# Guess the Swap: A Minibinder for an Enterobacterales 2'-5' RNA Ligase

The target is 2'-5' RNA ligase from Enterobacterales, and the binder is a 91-residue minibinder. The structures and the verdicts on them are all computed; nobody has measured binding here.

Target sequence: MHLTLAFLGEVSAEKEKALSLLAGRIRQPGFTLTLDDAGQWLRSRVVWLGMRQPPRGLIQLANMLRSQAARSGCFQSNRPFHPHITLLRDASEAVTIPPPGFNWSYAVTEFTLYASSFARGRTRYTPLKRWALTQ
Starting binder sequence: MSNRTDRAIAPTYTEDPQLLLKSLRVMILGLLEKRRRGEDDSEVAAYYALVIRGMQGSQAPRSLLREVRAARERVLRENPDFATEPGFDRN

Here is the predicted structure of the unmutated complex.
Amino acid sequence: MHLTLAFLGEVSAEKEKALSLLAGRIRQPGFTLTLDDAGQWLRSRVVWLGMRQPPRGLIQLANMLRSQAARSGCFQSNRPFHPHITLLRDASEAVTIPPPGFNWSYAVTEFTLYASSFARGRTRYTPLKRWALTQ
Amino acid sequence: MSNRTDRAIAPTYTEDPQLLLKSLRVMILGLLEKRRRGEDDSEVAAYYALVIRGMQGSQAPRSLLREVRAARERVLRENPDFATEPGFDRN
């Protein structure tokens, strides 16, 4: 699932190892995502899927990872964390927004460091390292 | 050779969410393409609604998931370029 908790940019092998060690020290319970919101940001031309009430565990994990990245000197956006899944980029035309009342619950028991590459308008995600959340 | 390789941390992927997300993306692209060509988009809109219905839980009925998969395959046969469209990249 491509709900980015922390975007790190290009990082050296040394920083990646350090961040991996810090991520492995996180101890928090898993949580459930409820995807029940959708929209389109016309200025950025993004169609997205999201959550009306993001779980506390999601916010806590993202803030912790983003703080670890910032302290390690990795690139970090100064934008607030707005958890979402990008469904479509460069969407200049309005798209029919899904009707209210849909939901999709997904239990998050692990998080993963991905390598992402962007070429020819495409993003590929390759898992590099994975960590379990507690019960 | 200088492929840019970024790093990101995210919840770990599972097959059920990926099928629904990929299917939703394919249906949106199909809807937009038919609108661009001035074609009737009612069938694509129906598949879009089917994908949304499948998102009501991680335990969507197997019959619904089979319908979603079949609908996705039909749209991809008509529009093979959609299979290689970018993921919904970084935020």

## 1. Ala83→Asp and Asn91→Gln

The starting design is the first incumbent, the best design so far. Both swaps fall in the binder's C-terminal loop region, where Ala83 has no steady partner and Asn91 only brushes target Thr86. How does the variant compare?

Prediction: It comes out far ahead and becomes the incumbent. Asp83 forms a salt bridge with target Arg122, and its backbone hydrogen-bonds to the same residue. Gln91 makes a backbone hydrogen bond to target Ser77. The new pairing of opposite charges probably helps, but the two swaps are not tested apart.

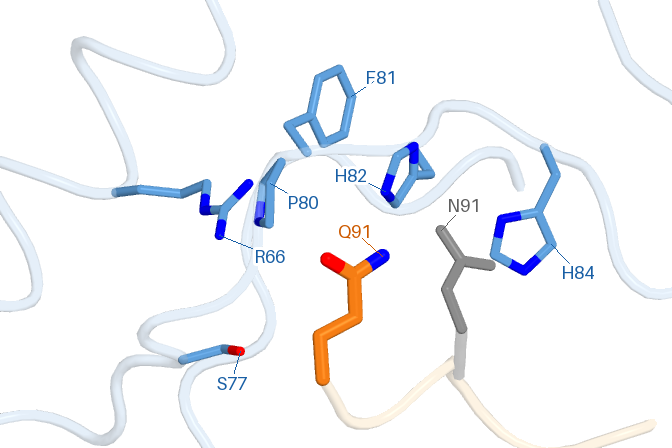
Asn91→Gln in close-up, with the old side chain gray, the new one orange and target residues, including Ser77 and His84, blue. These views use one predicted model apiece and draw its polar contacts as dashes; the discussion ignores those that don't recur across predictions.

## 2. Leu21→Phe and Met55→Thr

Leu21 sits in helix 1 against target Met1, Ile85 and Trp104. Met55, in helix 2, lies against target Phe102 and Trp104. What happens when one side chain grows and the other shrinks?

Prediction: The variant ranks about level, so the incumbent stays. Phe21 keeps its old neighbors and adds target Leu35, Leu49 and Tyr106. Thr55 keeps Trp104 but loses Phe102. The larger aromatic surface at 21 may offset the smaller one at 55.

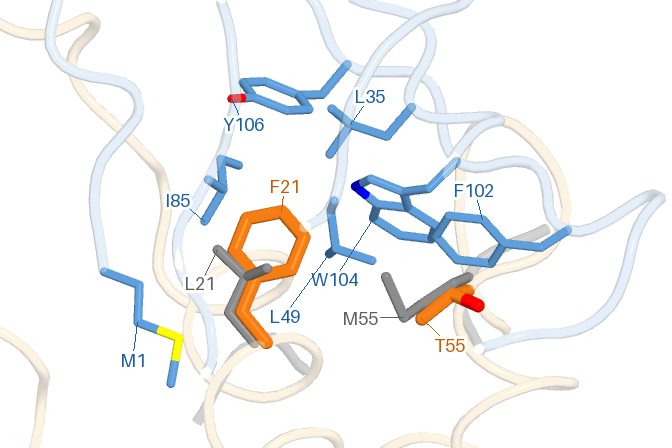
Leu21→Phe and Met55→Thr, with target residues including Met1, Ile85, Phe102 and Trp104.

## 3. Phe88→Pro

Phe88 is a loop residue surrounded by target His2, Phe7, Tyr114, Ser116 and Tyr125. Does proline do better or worse there?

Prediction: The variant ranks better and is the new incumbent. Pro88 still meets Phe7, Ser116 and Tyr125, and keeps its backbone hydrogen bond to target Arg89, but it gives up His2 and Tyr114. With fewer contacts than before, the interface does not explain the gain.

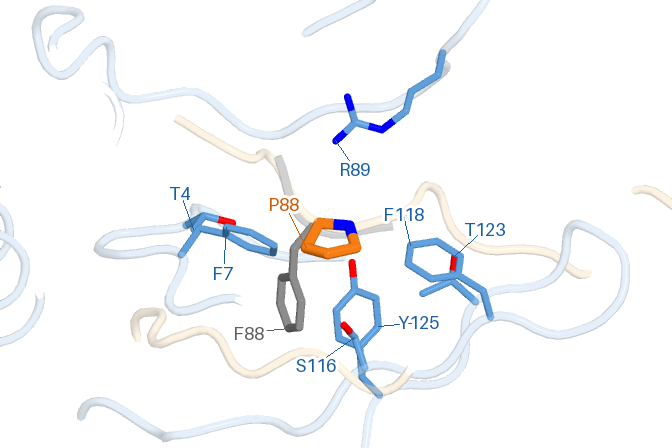
Phe88→Pro, with target residues including Phe7, Arg89, Ser116 and Tyr125.

## 4. Ile28→Tyr, Pro86→Gln and Pro88→Phe

Ile28, in helix 1, rests on target Leu88. Pro86, in the loop, touches target Met1, Thr86 and Arg89, and its backbone bonds to Tyr125. The third swap restores Phe88. Can the incumbent absorb all three?

Prediction: It falls far behind, and the incumbent stays. The model finds no pose it trusts, so the new contacts cannot be read. An earlier incumbent carried Phe88 with a readable interface, so that swap alone is unlikely to explain the collapse.

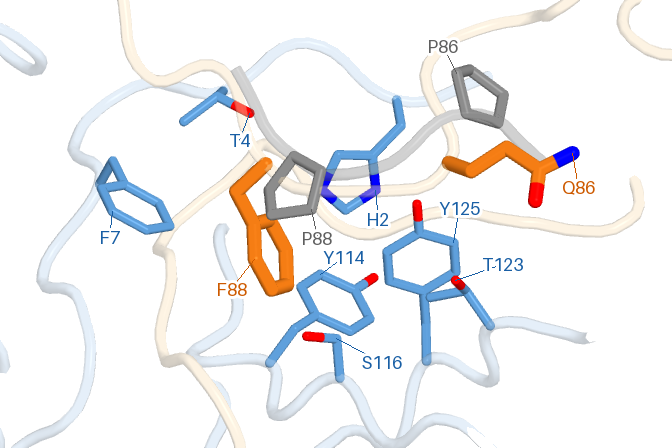
Pro88→Phe and Pro86→Gln, with target residues including Phe7, Ser116 and Tyr125.

## 5. Tyr13→His and Tyr48→Arg

Tyr13, in the loop before helix 1, lies against target Ile85 and Tyr106. Tyr48, in helix 2, lightly grazes target Thr96, Ile97 and Pro98. Do these more polar side chains change the ranking?

Prediction: Hardly at all; the incumbent stays. His13 keeps Tyr106, hydrogen-bonds to it and to the backbone of target Met1, but leaves Ile85. Arg48 settles on Thr96. The new polar contacts at 13 may make up for the lost packing.

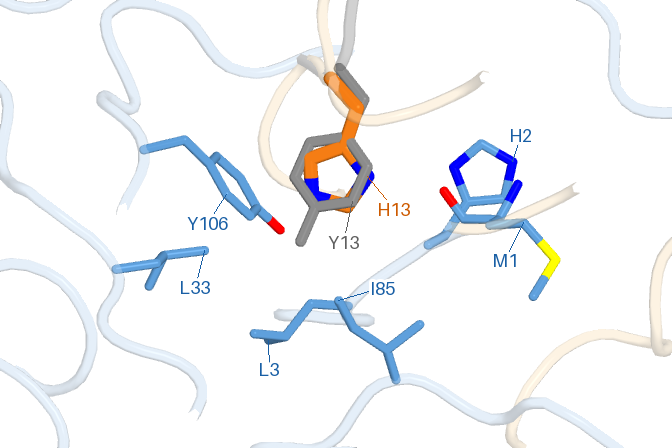
Tyr13→His, with target residues including Met1, Ile85 and Tyr106.

## 6. Ala8→Gly and Leu20→Gln

Ala8 belongs to strand 1, where it touches target Phe7 and pairs backbone to backbone with Tyr114. Leu20, in helix 1, covers target Trp104. What follows from trimming one and making the other polar?

Prediction: The variant is predicted to bind far more weakly, leaving the incumbent in place. No reliable pose emerges. Polar glutamine is probably a poorer match for Trp104 than leucine, though the damage cannot be divided between the swaps.

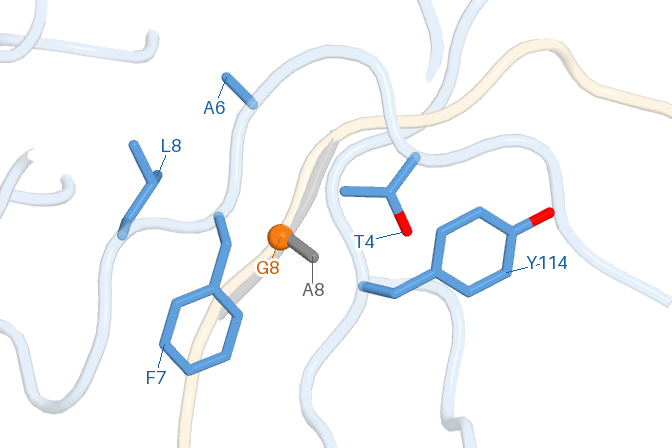
Ala8→Gly, with target residues including Phe7, Leu8 and Tyr114.

## 7. Pro17→Gln and Tyr48→Ala

Pro17, in helix 1, lies against target Trp104 and Tyr106. Tyr48 is the helix 2 residue with only light contacts. Does cutting it back to alanine matter?

Prediction: The ranking barely moves, and the incumbent stays. Gln17 keeps both aromatic neighbors, while Ala48 has no steady contact. Since Tyr48 contributes so little here, losing its side chain probably costs little.

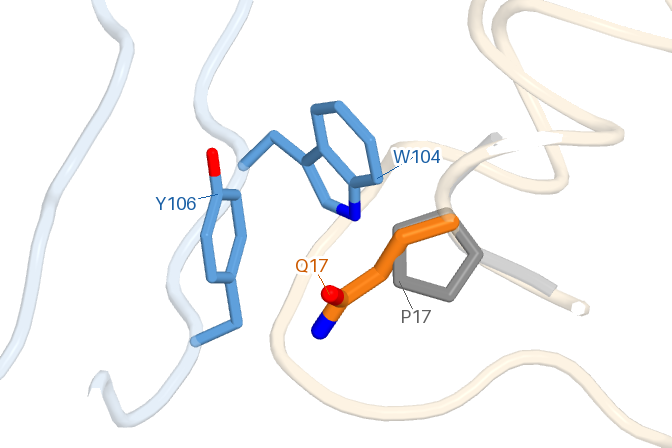
Pro17→Gln, with target Trp104 and Tyr106.

## 8. Thr5→Ser

Thr5 is in the N-terminal loop, lightly touching target Glu10, Ala115, Ser116 and Ser117. Is one small hydroxyl side chain as good as another?

Prediction: Yes, near enough: the two designs are level and the incumbent stays. Ser5 makes similarly faint contacts, gaining Gly9 and losing Ser117. The likeness in size and polarity probably accounts for the tie.

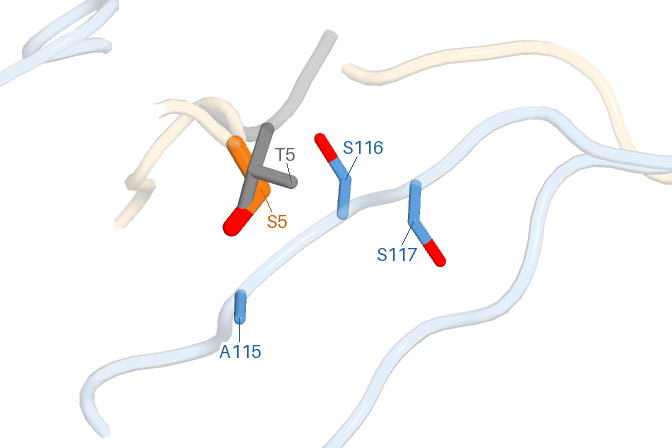
Thr5→Ser, with target Ala115, Ser116 and Ser117.

## 9. Leu24→Pro

Leu24 sits within helix 1, against target Leu49 and Leu87. What does proline do here?

Prediction: The variant ranks far worse, and the incumbent stays. The model no longer places the binder with confidence. Proline fits poorly inside a helix, so it probably disturbs helix 1 as well as removing a greasy side chain.

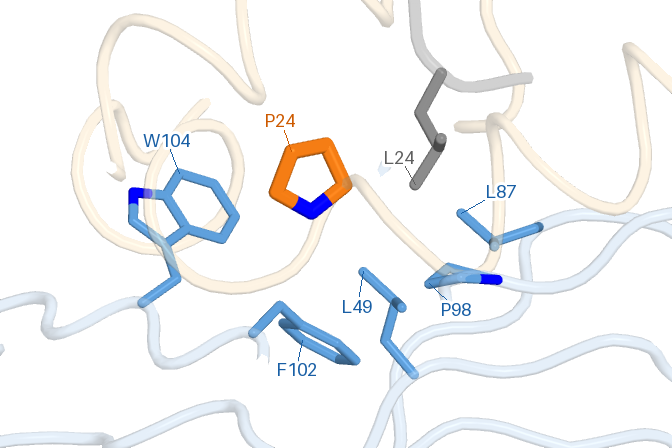
Leu24→Pro, with the variant laid onto the earlier design's pose and target residues including Leu49 and Leu87.

## 10. Pro80→Asn and Glu85→Asp

Both are loop residues. Pro80 just reaches target Arg122; Glu85 hydrogen-bonds through its side chain to the backbone of target Met1 and rests on Tyr125. Is keeping the charge at 85 enough?

Prediction: Not in this pairing, which comes out far behind; the incumbent stays. The pose shifts, Asn80 has no steady contact, and Asp85 only skims target Thr4, Phe7, Arg89 and Tyr125. Aspartate is shorter than glutamate and may not reach Met1, but Asn80 could also contribute.

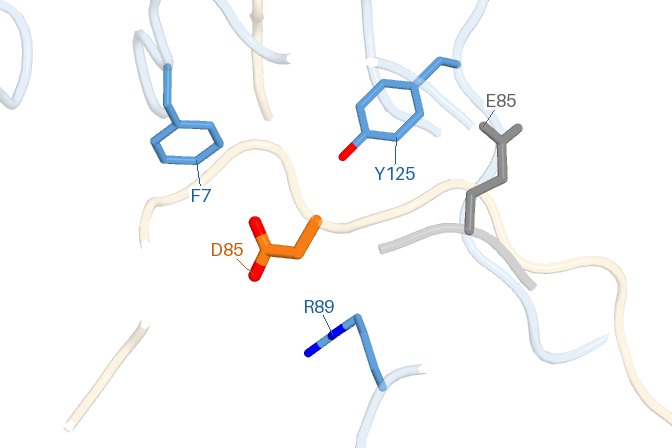
Glu85→Asp, with the old binder laid onto the new pose and target Phe7, Arg89 and Tyr125.

## 11. Arg36→Asn and Thr84→Arg

Arg36, in helix 1, has no steady contact. Thr84, in the loop, faintly touches target Arg122. Can swaps at such quiet positions matter?

Prediction: They can: the variant is predicted to bind far more weakly, and the incumbent stays. Neither new residue holds a steady contact. Arg84 may be repelled by the like charge of Arg122, but the contacts alone do not account for so large a drop.

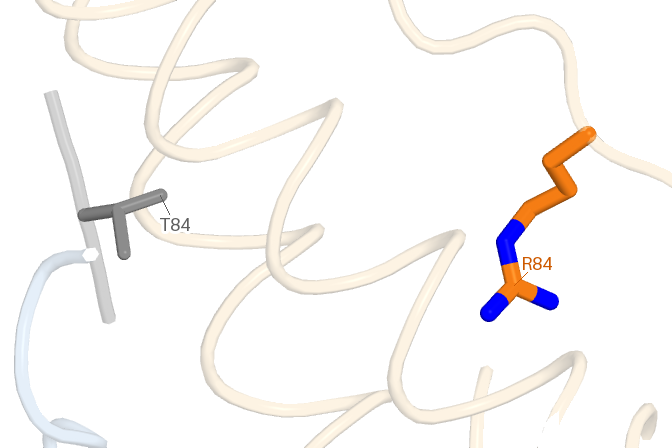
Thr84→Arg, with the old binder laid onto the new pose and no target residue close enough to be drawn.

## 12. Arg7→Met, Ile28→Phe and Pro86→Lys

Arg7, in strand 1, forms a salt bridge with target Glu16, touches Leu8, Val11, Leu113, Ala115 and Leu128, and pairs by backbone with Leu8 and Gly9. Ile28 and Pro86 keep the roles already described. Would a greasier residue 7 serve as well?

Prediction: This combination ranks far worse, so the incumbent stays. The pose shifts: Met7 pairs with target Leu5 and Ala6 instead, without the salt bridge. Phe28 finds Val47, Leu87 and Val95, while Lys86 has only faint contacts. Losing the positive charge opposite Glu16 probably hurts, but three swaps share the result.

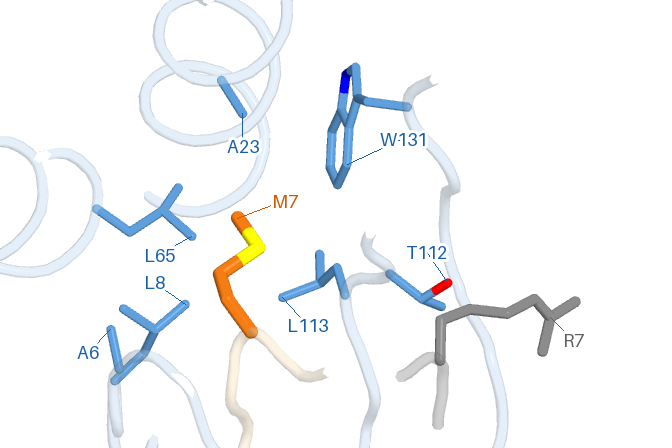
Arg7→Met, with the old binder laid onto the new pose and target residues including Leu8, Leu65, Leu113 and Trp131.

## 13. Arg25→Ile

Arg25, in helix 1, rests on target Met1, and its side chain hydrogen-bonds to the backbone of Leu87. What if that polar bond goes?

Prediction: Little changes in the ranking, and the incumbent stays. Ile25 still covers Met1 and now touches Leu87 too. This greasy contact may replace what the hydrogen bond supplied.

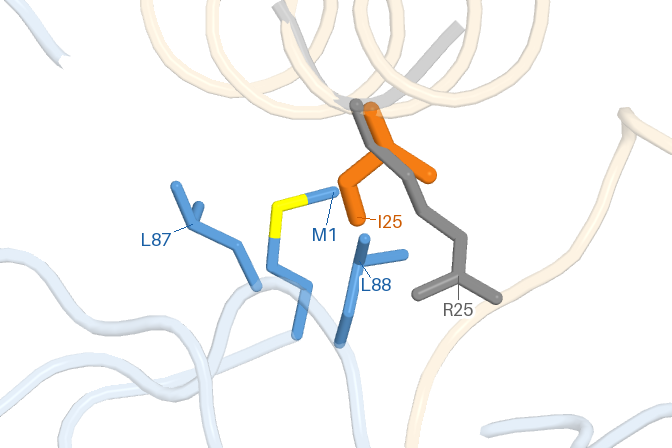
Arg25→Ile, with target Met1, Leu87 and Leu88.

## 14. Tyr48→Phe and Glu85→Arg

Tyr48 still has only light contacts, while Glu85 holds the backbone of target Met1 and touches Tyr125. What happens when the charge at 85 is reversed?

Prediction: The variant lands far behind, and the incumbent stays. Neither Phe48 nor Arg85 has a steady contact, and nearby Pro86 loses target Met1 and Thr86. Because Tyr48→Ala came with no clear penalty in an earlier variant, the swap at 85 is the likelier cause, though not a proven one.

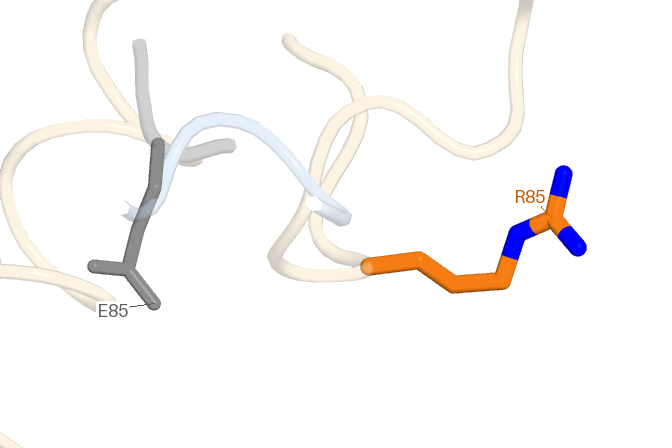
Glu85→Arg, with the old binder laid onto the new pose and no target residue close enough to be drawn.

## 15. Asp6→Val and Pro86→Val

Asp6, in strand 1, touches target Phe7 and Gly9 and pairs by backbone with Ser116, but sits near like-charged Glu10. Does removing that charge help?

Prediction: Not alongside Pro86→Val: the variant ranks far worse and the incumbent stays. The pose shifts, putting Val6 against target Leu8, Val11, Leu113 and Leu128, three of which Arg7 touched before. Val86 loses Met1 and the backbone bond to Tyr125. Greasy Val6 may favor this altered placement, but the swaps are not separated.

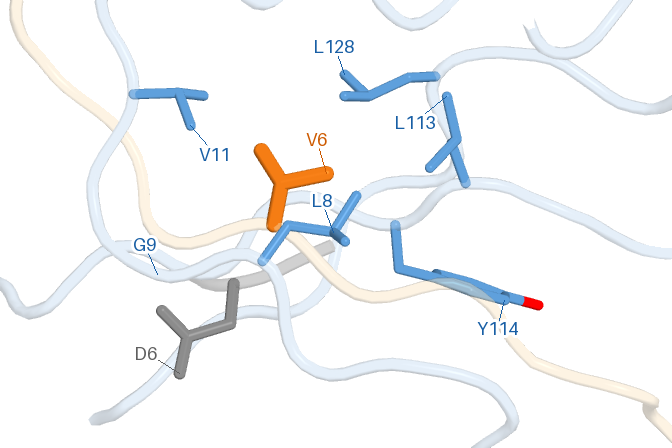
Asp6→Val, with the old binder laid onto the new pose and target residues including Leu8, Val11, Leu113 and Leu128.

## 16. Pro11→Gln, Leu29→Tyr and Asp89→Glu

Pro11 ends strand 1 against target Leu3, Leu5 and Val108. Leu29, in helix 1, covers target Leu88. Asp89, in the loop, forms a salt bridge with Arg89 and hydrogen bonds to His84 and Thr86. Which contacts survive?

Prediction: The variant comes out far behind, and the incumbent stays. Tyr29 and Glu89 keep their listed contacts. Gln11 gains Tyr106 but no longer packs against Leu3 or Leu5, and neighboring Thr12 loses its backbone bonds to Tyr106 and Glu110. Polar Gln11 probably suits the greasy patch less well, though the blame remains shared.

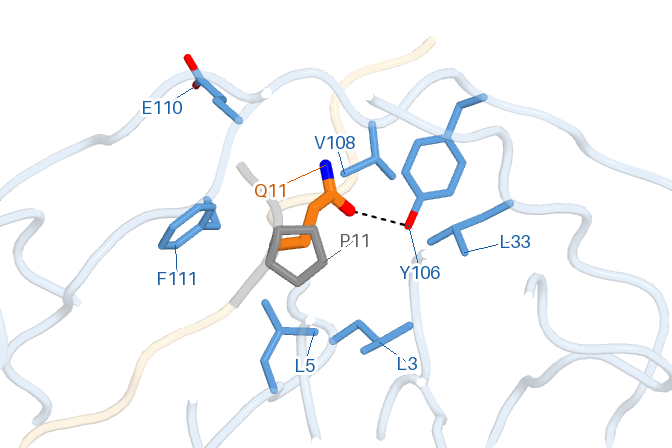
Pro11→Gln, with target residues including Leu3, Leu5, Tyr106 and Val108.

## 17. Thr12→Arg, Leu21→Ile and Gln56→Met

Thr12, in the loop after strand 1, bonds through its backbone to target Tyr106 and Glu110, and through its side chain to Thr112 and the backbone of Phe111. Leu21 lies on Met1, Ile85 and Trp104; Gln56, in a loop, touches Phe102. Can this region take the changes?

Prediction: The variant is predicted to bind far more weakly, so the incumbent stays. The model offers no dependable pose. Arginine is much larger than threonine and may not fit among Thr12's bonds, but the other two swaps could contribute.

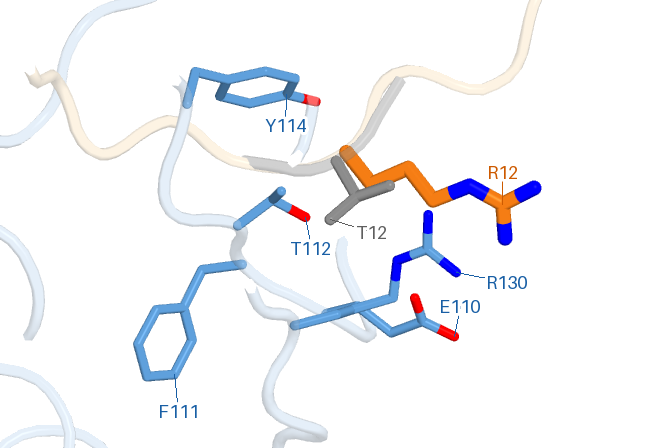
Thr12→Arg, with target residues including Glu110, Phe111 and Thr112.

## 18. Ala10→Thr, Tyr13→Leu and Tyr48→Phe

Ala10, in strand 1, touches target His2 and Tyr114 and pairs by backbone with Thr112. Tyr13 lies on Ile85 and Tyr106, and Tyr48 makes its usual faint contacts. Where does this trio rank?

Prediction: It ranks better and becomes the incumbent. Thr10 keeps its partners and adds target Leu3. Leu13 keeps Tyr106 but loses Ile85 and its own backbone bond. Phe48 now rests on Thr96 and Ile97. The added contacts at 10 and 48 may outweigh the losses at 13, but no single swap earns the credit.

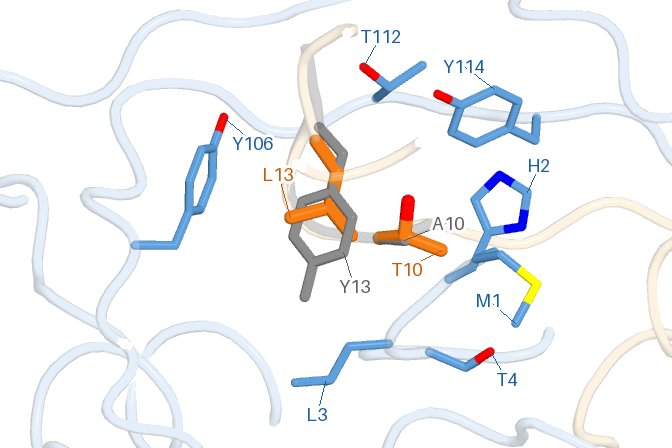
Ala10→Thr and Tyr13→Leu, with target residues including His2, Leu3, Tyr106 and Tyr114.

## The overall best

The last incumbent is the overall best, predicted to bind far more tightly than the start. It carries Ala83→Asp, Asn91→Gln, Phe88→Pro, Ala10→Thr, Tyr13→Leu and Tyr48→Phe.

Final binder sequence: MSNRTDRAITPTLTEDPQLLLKSLRVMILGLLEKRRRGEDDSEVAAYFALVIRGMQGSQAPRSLLREVRAARERVLRENPDFDTEPGPDRQ

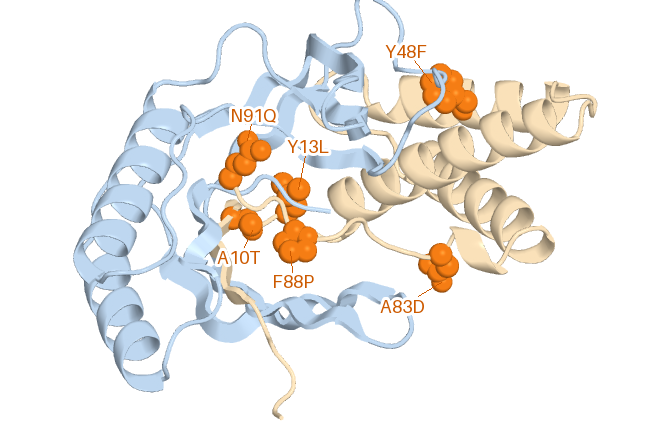
The whole final complex, with the target pale blue, the binder pale orange and the side chains that differ from the start shown as orange spheres.

## What this target wants from a binder

The predictions favor a strand whose backbone pairs with the target, from Asp6 to Thr12. Within it, Arg7 answers target Glu16, small residues suit 8 and 10, and Pro11 covers a greasy patch. Swaps at 6, 7, 8, 11 and 12 all appear in variants that fall far behind, always with company, so keeping these residues is the cautious choice.

Helix 1 needs greasy side chains at 20, 21, 24, 28 and 29, facing target residues such as Trp104, Leu87 and Leu88. Proline at 24 is the clearest thing to avoid, since it was tried alone. Position 21 appears to accept phenylalanine, and 25 tolerates either arginine or isoleucine. In helix 2, position 48 is forgiving, although Phe48 features in both a losing and a winning combination.

In the C-terminal loop, the predictions favor Asp83 opposite Arg122, Glu85 reaching the backbone of Met1, and prolines at 86 and 88. Pro88 is supported by a swap made alone; the case for Glu85 and Pro86 rests on combinations. Avoid placing extra positive charge near Arg122 or Arg89, a caution that is itself inferred from mixed variants.